# Nanobody mutations against the phenylacetic acid degradation protein PaaD

Target, PaaD from Cytophagales: MNTDNNPYASLLGIEVVEVSAGMARVKTRVAPQHTNHLGYTHGGFLYSVADYAFELASNSHGIDAVGLTTSMEFHRPSTVGTALEAVAREIHLGKNIATYHIEVMAENKRIASFTGTVYRKS

Starting nanobody, numbered sequentially along the chain: EVQLLESGGGLVQAGDSLRLSCAASGRPLSRFRSGWFRQAPGKEREFVAAILWNGGFTYYADSVKGRFTISRDNAKNTVYLQMNSLKPEDTAIYYCAAVPPTTRGPISQPSGYSYWGQGTQVTVSS

The two are predicted to dock like this:
Amino acid sequence: MNTDNNPYASLLGIEVVEVSAGMARVKTRVAPQHTNHLGYTHGGFLYSVADYAFELASNSHGIDAVGLTTSMEFHRPSTVGTALEAVAREIHLGKNIATYHIEVMAENKRIASFTGTVYRKS
Amino acid sequence: EVQLLESGGGLVQAGDSLRLSCAASGRPLSRFRSGWFRQAPGKEREFVAAILWNGGFTYYADSVKGRFTISRDNAKNTVYLQMNSLKPEDTAIYYCAAVPPTTRGPISQPSGYSYWGQGTQVTVSS
């Protein structure tokens, strides 16, 4: 499944697996250009993977939503060839404010956690 | 309740274009996520495209991206599928589908939709 709504995600090679109301799943594989100076997956790439799932889930209701605040915790390193999956789940849906939690996983291992809040242009 | 009626199907040659229409009655499509699915003989119904109720996001199956475009005209209460560069493997019955935005279901699966049209046949000859 594809969308034309995020050219940065396309540039990075992040693919949409599924979207439902308040939920999104994306996947990618770590490539050499996604790594830091130590050969581990760059934190900025992990942020972009989680952020794309966040964008899809927060906009899944058909009301435009823009990010207000995000935070991310990095739990485990990963390297080139790692298959990553990010799942965004809605924690709270208000009229103008909604909050999402995103887990970035390599199989059953948690790579990173992400929490984001959006402003809904209702 | 909403009723969906597809039109615009037919027999065309490979490389041709075709535009399908899905006219809705009963309720405005601006209150629904809308989509197109297709079913080839002997196969399961598969996702083609979807559009969110405010028109903000569109989604496409990988096999049709770059060739097909979903759109909606709220004044005509109609959702469209513009199909360009048609291939024989696009041959199928095309179904319009809709679901209220309060329904939680996957965009790319038939189970994510509550209302269905009766379908329109598209046949692409080599």
């Amino acid at each position: 499944m594809n969308t034309d709504n995020n050219p940065y995600a396309s540039l990075l090679g992040i693919e949409v697996v599924e979207v439902s109301a308040g939920m999104a799943r994306v996947k990618t594989r770590v490539a050499p250009q996604h790594t830091n100076h130590l050969g581990y997956t760059h934190g900025g790439f992990l942020y972009s993977v989680a952020d794309y799932a966040f964008e899809l889930a927060s906009n899944s209701h058909g009301i435009d939503a823009v990010g207000l605040t995000t935070s991310m915790e990095f739990h485990r390193p990963s390297t080139v060839g790692t298959a990553l999956e990010a799942v965004a789940r809605e924690i709270h849906l208000g009229k103008n404010i909604a909050t999402y939690h995103i887990e970035v996983m390599a199989e059953n291992k948690r790579i990173a956690s992400f929490t984001g809040t959006v402003y809904r242009k209702s | 309740e909403v009723q969906l009626l597809e039109s615009g199907g037919g027999l065309v040659q490979a490389g041709d274009s075709l535009r399908l229409s899905c006219a809705a009655s009963g309720r405005p499509l601006s209150r629904f996520r809308s989509g197109w699915f297709r079913q080839a003989p002997g196969k399961e119904r598969e996702f083609v495209a979807a559009i969110l109720w405010n028109g903000g996001f569109t989604y496409y199956a990988d096999s049709v991206k770059g060739r097909f475009t979903i759109s909606r005209d709220n004044a005509k209460n109609t959702v469209y599928l513009q199909m360009n560069s048609l291939k024989p493997e696009d041959t199928a019955i095309y179904y319009c589908a809709a679901v209220p935005p309060t329904t939680r279901g996957p965009i790319s699966q038939p189970s994510g939709y509550s209302y269905w049209g009766q379908g329109t046949q598209v046949t692409v000859s080599s």

All structures and binding outcomes here come from computation, not experiment.

## Round 1: W53F + T58R + I107L

What do two mutations in CDR2 and one in CDR3 do to the starting design? The modelled interface improves, and this variant becomes the running best.

Arg58 keeps the backbone hydrogen bond that threonine makes to target Thr3, adds another to Asn5, and forms a salt bridge with Asp4. Phe53 still lies against target His61 and Gly62, but lacks tryptophan's hydrogen bond to His61 and its contact with Ile63. Leu107 preserves isoleucine's contacts with target Glu18 and Val19. The new charge pair is a plausible source of the gain, though no mutation is tested alone.

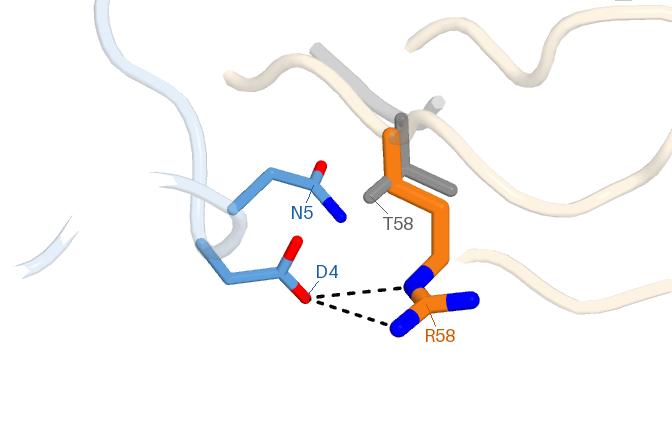
T58R beside target Asp4 and Asn5, with the old side chain gray, the new one orange and target residues blue. Dashes in these pictures mark polar contacts in a single prediction; a bond that most other predictions lack is treated as absent in the text.

## Round 2: T102S + R104P + S114N

How does the design respond to these CDR3 mutations? Computed binding goes up, and all three are carried forward.

Ser102 hydrogen-bonds to target His61, where threonine has no steady contact. Arg104 only grazes target Ser20 and Ala21, so proline sacrifices little and may stiffen the loop. Position 114 has no stable contact either way. The individual contributions remain unresolved.

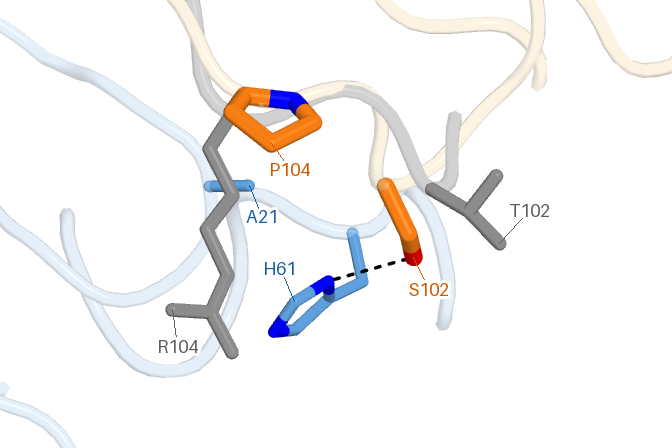
T102S and R104P with target Ala21 and His61.

## Round 3: F57G

What happens when CDR2 position 57 has no side chain? The predicted effect is strongly negative, so the running best stands.

Phe57 rests against target Asn5, Glu55, Leu56 and Asn59, whereas glycine holds none of them steadily. Binder Asn54 also loses target Gly62 and Asp64. In this version of the loop, the ring appears to provide an anchor that nothing else replaces.

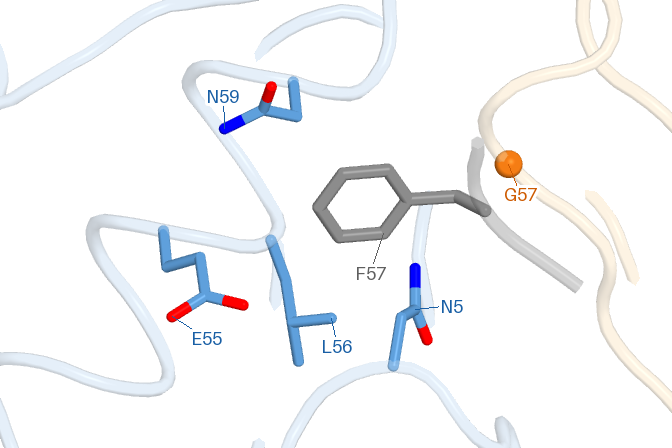
F57G with target Asn5, Glu55, Leu56 and Asn59.

## Round 4: F57I

And with isoleucine at the same position? The variant is expected to be a much weaker binder and is dropped.

No reliable binding arrangement emerges, so its contacts cannot be read. Hydrophobicity alone seems insufficient here: a branched side chain may not reproduce the flat ring's fit against target Leu56 and its neighbors.

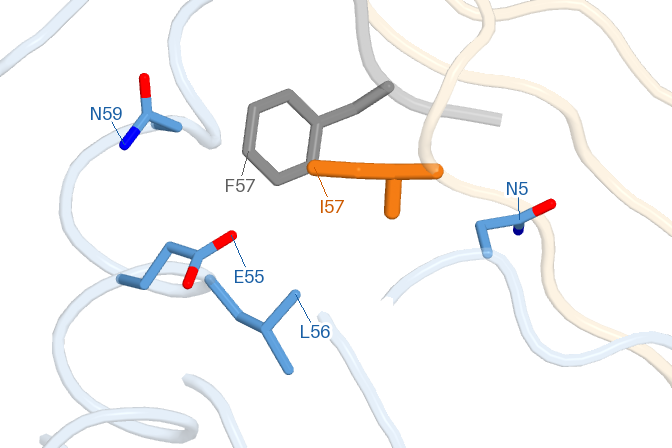
F57I with target Asn5, Glu55, Leu56 and Asn59.

## Round 5: G55N + F57G

How does glycine at 57 fare alongside asparagine at 55? Computed binding goes down sharply, and neither mutation is kept.

Asn55 brushes target Gly62 and Asp64, where glycine has no lasting contact, while Gly57 retains just a faint touch on target Asn5. Binder Asn54 also loses its hydrogen bond to target Asp64. Such light contacts apparently cannot make up for the missing ring.

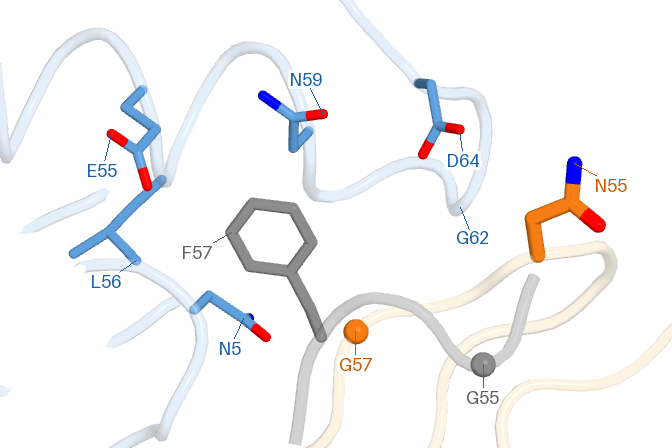
G55N and F57G with target Asn5, Glu55, Leu56, Asn59, Gly62 and Asp64.

## Round 6: R58H

What follows from putting histidine at CDR2 position 58? The modelled interface deteriorates, and Arg58 stays.

His58 hydrogen-bonds to target Asp4, but the salt bridge and the backbone bonds to target Thr3 and Asn5 disappear. Histidine is shorter and mostly neutral, which probably makes it a poorer partner for the aspartate.

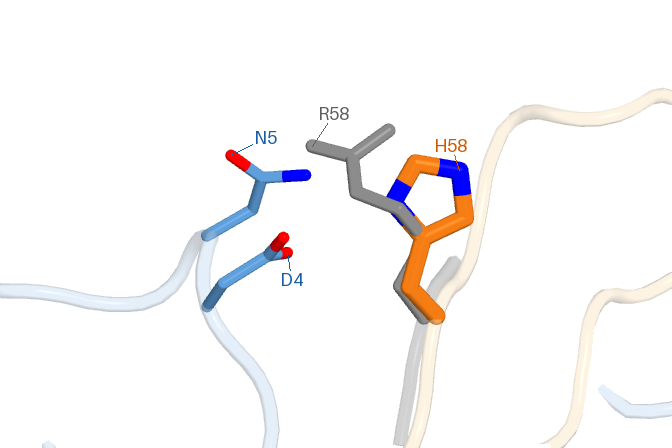
R58H with target Asp4 and Asn5.

## Round 7: N54G + G55N

What if asparagine and glycine trade places in CDR2? The predicted effect is positive, making this the running best.

Gly54 gives up asparagine's hydrogen bonds to target Gly62 and Asp64. In exchange, Asn55 bonds to the backbone of target Asn59 and pairs backbone to backbone with Gly62. Binder Phe57 loses target Glu55 and Leu56, suggesting that the loop settles differently. A flexible Gly54 may help Asn55 reach its partners, but the two are not tested separately in this background.

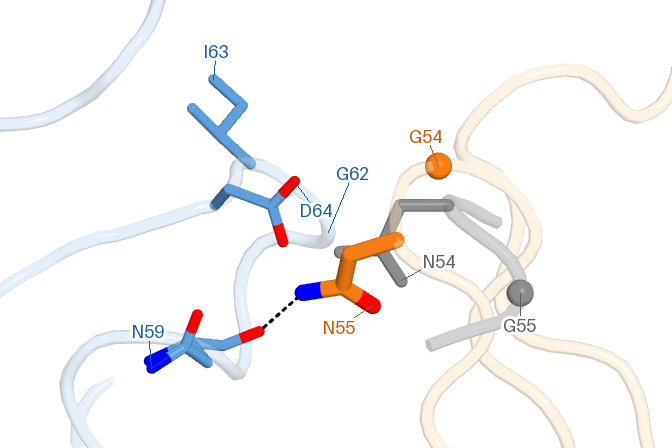
N54G and G55N with target Asn59, Gly62, Ile63 and Asp64, the old binder laid onto the new pose.

## Round 8: R58I + T103Y + L107G

What comes of changing CDR2 position 58 together with two CDR3 residues? Computed binding falls steeply, and the variant is discarded.

The model cannot place it with confidence. Isoleucine cannot form Arg58's salt bridge to target Asp4, glycine removes the Leu107 side chain from target Val19, and tyrosine adds bulk where Thr103 just skims target Ala21. Any of these could contribute.

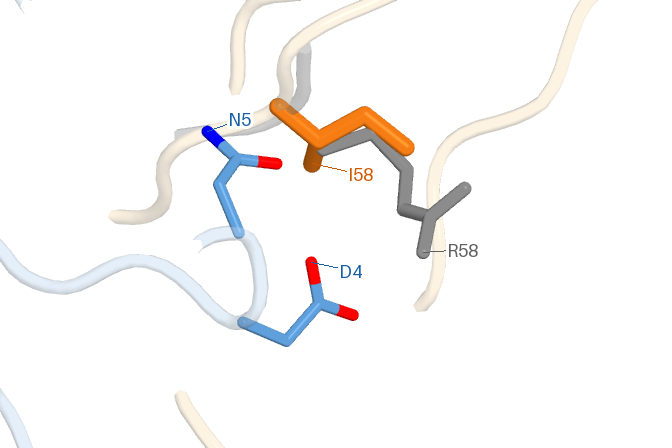
R58I with target Asp4 and Asn5, the variant laid onto the earlier design's pose.

## Round 9: L52I

Does exchanging leucine for its isomer in CDR2 matter? The variant is expected to be a stronger binder and takes over as the running best.

Both side chains sit against target Ser60, and binder Arg31 in CDR1 gains contact with target Gly62. Branching nearer the backbone may subtly reposition the loops, but the contacts do not clearly explain the gain.

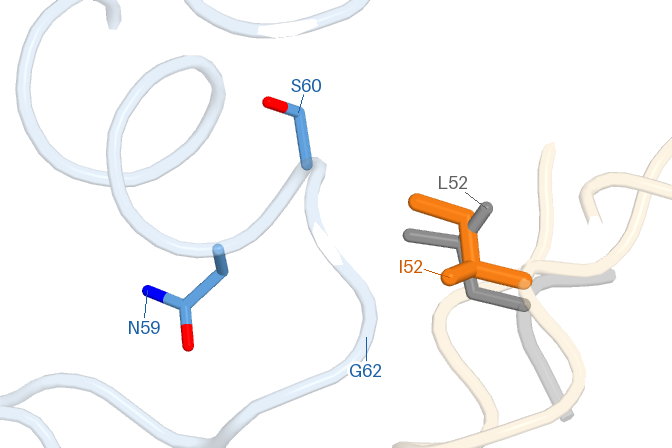
L52I with target Asn59, Ser60 and Gly62.

## Round 10: P106H

What does histidine do in place of this CDR3 proline? The predicted effect is negative, and Pro106 is retained.

Either residue touches target Glu18, but with histidine, binder Leu107 and Ser108 lose their hydrogen bonds to that glutamate. Proline's rigid ring probably holds these neighbors in position along the target strand.

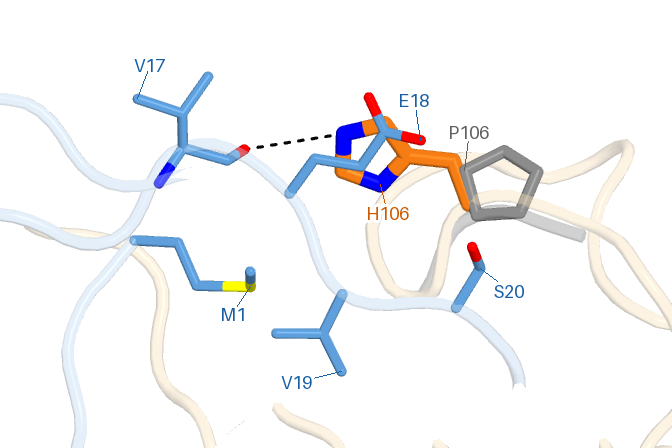
P106H with target Met1, Val17, Glu18, Val19 and Ser20.

## Round 11: S34M + N55Y + F57G + Q109E

What is the result of mutating all three CDRs at once? The modelled interface improves, and the whole set enters the running best.

Tyr55 replaces asparagine's contacts with the backbone of target Asn59 and with Gly62: it lies against Asn59 and Asp64, bonds to Asp64 through its own backbone, and hydrogen-bonds to Lys121. Gly57 loses phenylalanine's packing on target Asn5 and Asn59. Met34 in CDR1, like serine, makes no steady contact, and Glu109 in CDR3 brings a like charge near target Glu18, where glutamine merely grazes it.

F57G is costly in rounds 3 and 5, so context matters. Tyr55 plausibly takes over as the aromatic anchor, although this round cannot apportion credit.

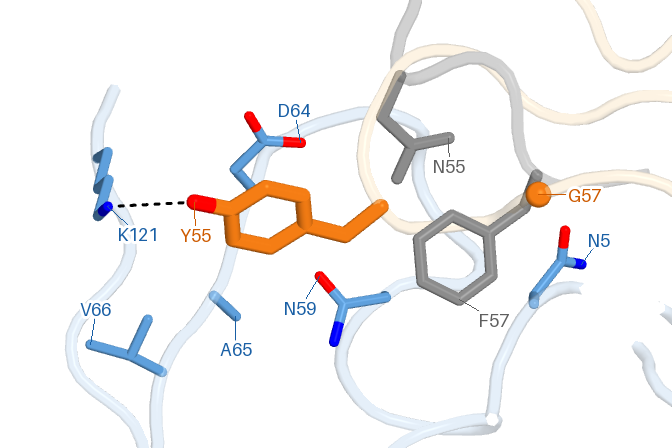
N55Y and F57G with target Asn5, Asn59, Asp64, Ala65, Val66 and Lys121, the old binder laid onto the new pose.

## Round 12: I52Y + T103I + G105S + S108G

How does tyrosine at CDR2 position 52 fare with three CDR3 mutations? The predicted effect is heavily negative, and none is adopted.

The complex has no dependable pose. Tyrosine may crowd target Ser60, where isoleucine fits. Serine could strain the turn from which Gly105 bonds to target Ser20, and Gly108 lacks the hydroxyl that Ser108 offers target Glu18. Thr103 has only a marginal contact with target Ala21 to lose. The cause cannot be singled out.

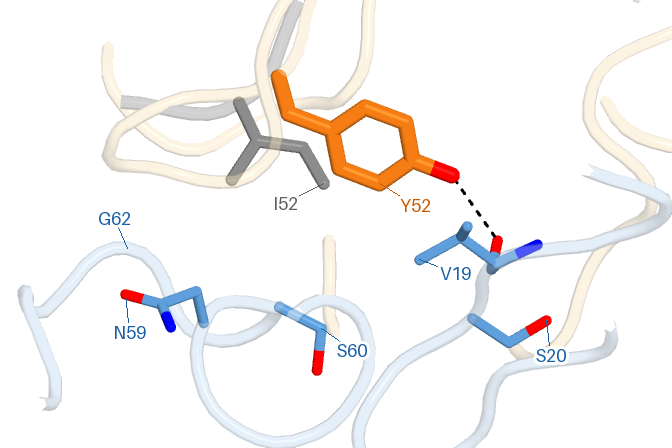
I52Y with target Val19, Ser20, Asn59, Ser60 and Gly62.

## Round 13: G56K

What does lysine do at CDR2 position 56? The modelled interface deteriorates markedly, so glycine remains.

Gly56 lightly touches target Asn5 and Asn59, and Lys56 gains a backbone hydrogen bond to Asn5. However, binder Tyr55 loses its bond to target Lys121, binder Gly105 its bond to target Ser20, and binder Arg31 its contact with target Ile63. The loop may need a backbone shape that glycine adopts more easily.

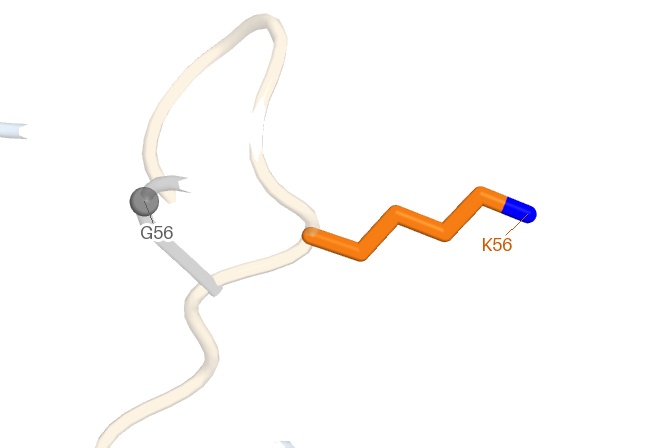
G56K, the old binder laid onto the new pose, with no target residue close enough to be drawn.

## Round 14: Y55N + R58T

What happens when these CDR2 positions revert to earlier residues? This variant is expected to be a far weaker binder, and the running best is unchanged.

No trustworthy pose is found. The mutations remove both the tyrosine that reaches target Lys121 and the arginine that pairs with target Asp4. As in round 5, neither 55 nor 57 is aromatic, which fits the anchor idea, though losing the salt bridge may matter too.

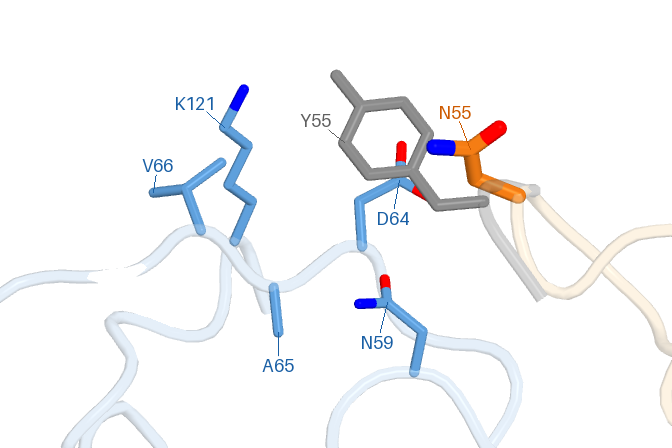
Y55N with target Asn59, Asp64, Ala65, Val66 and Lys121.

## Round 15: Y59F

Does the hydroxyl of CDR2 Tyr59 matter? Computed binding is essentially unchanged, and the running best keeps tyrosine.

Phe59 maintains the contacts with target Thr3, Val19 and Leu56 and adds Val16. The ring seems to do the work on this largely hydrophobic patch.

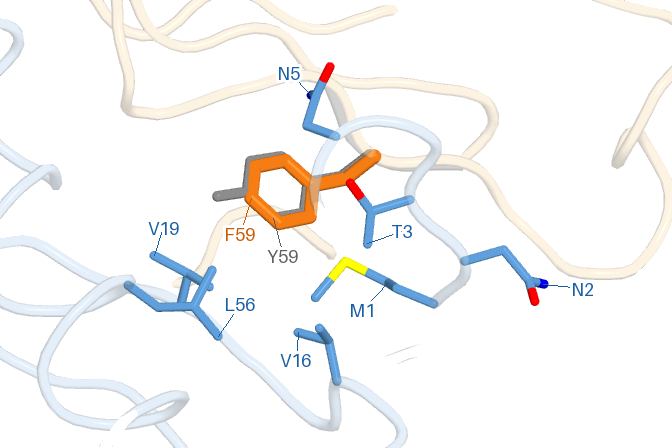
Y59F with target Met1, Asn2, Thr3, Asn5, Val16, Val19 and Leu56.

## What the predictions favor against PaaD

The overall best, from round 11, has a confidently modelled interface and is expected to bind far more strongly than the start.

Final nanobody: EVQLLESGGGLVQAGDSLRLSCAASGRPLSRFRMGWFRQAPGKEREFVAAIIFGYGGRYYADSVKGRFTISRDNAKNTVYLQMNSLKPEDTAIYYCAAVPPSTPGPLSEPSGYNYWGQGTQVTVSS

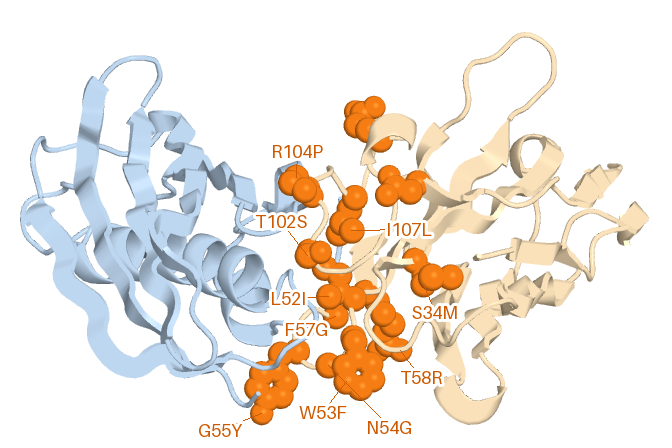
The final complex, target pale blue and binder pale orange, with side chains that differ from the start as orange spheres.

At the target's N-terminus, the predictions favor a long, positive Arg58 opposite Asp4, with binder framework residues Phe47, Tyr60, Asp62 and Lys65 holding target Met1 and Asn2. Either tyrosine or phenylalanine suits binder position 59 over target Val19 and Leu56.

Around target residues 59 to 64, they favor isoleucine at binder position 52, a flexible Gly56, and an aromatic anchor: Phe57, or Tyr55 reaching target Lys121 as in the final design. Along the target's Glu18 to Ser20 strand, CDR3 supplies backbone hydrogen bonds, supported by a rigid Pro106, an aliphatic residue at 107 and the Ser108 hydroxyl.

The predictions argue against leaving both binder positions 55 and 57 without an aromatic ring, putting lysine at 56, or exchanging Arg58 or Pro106 for histidine.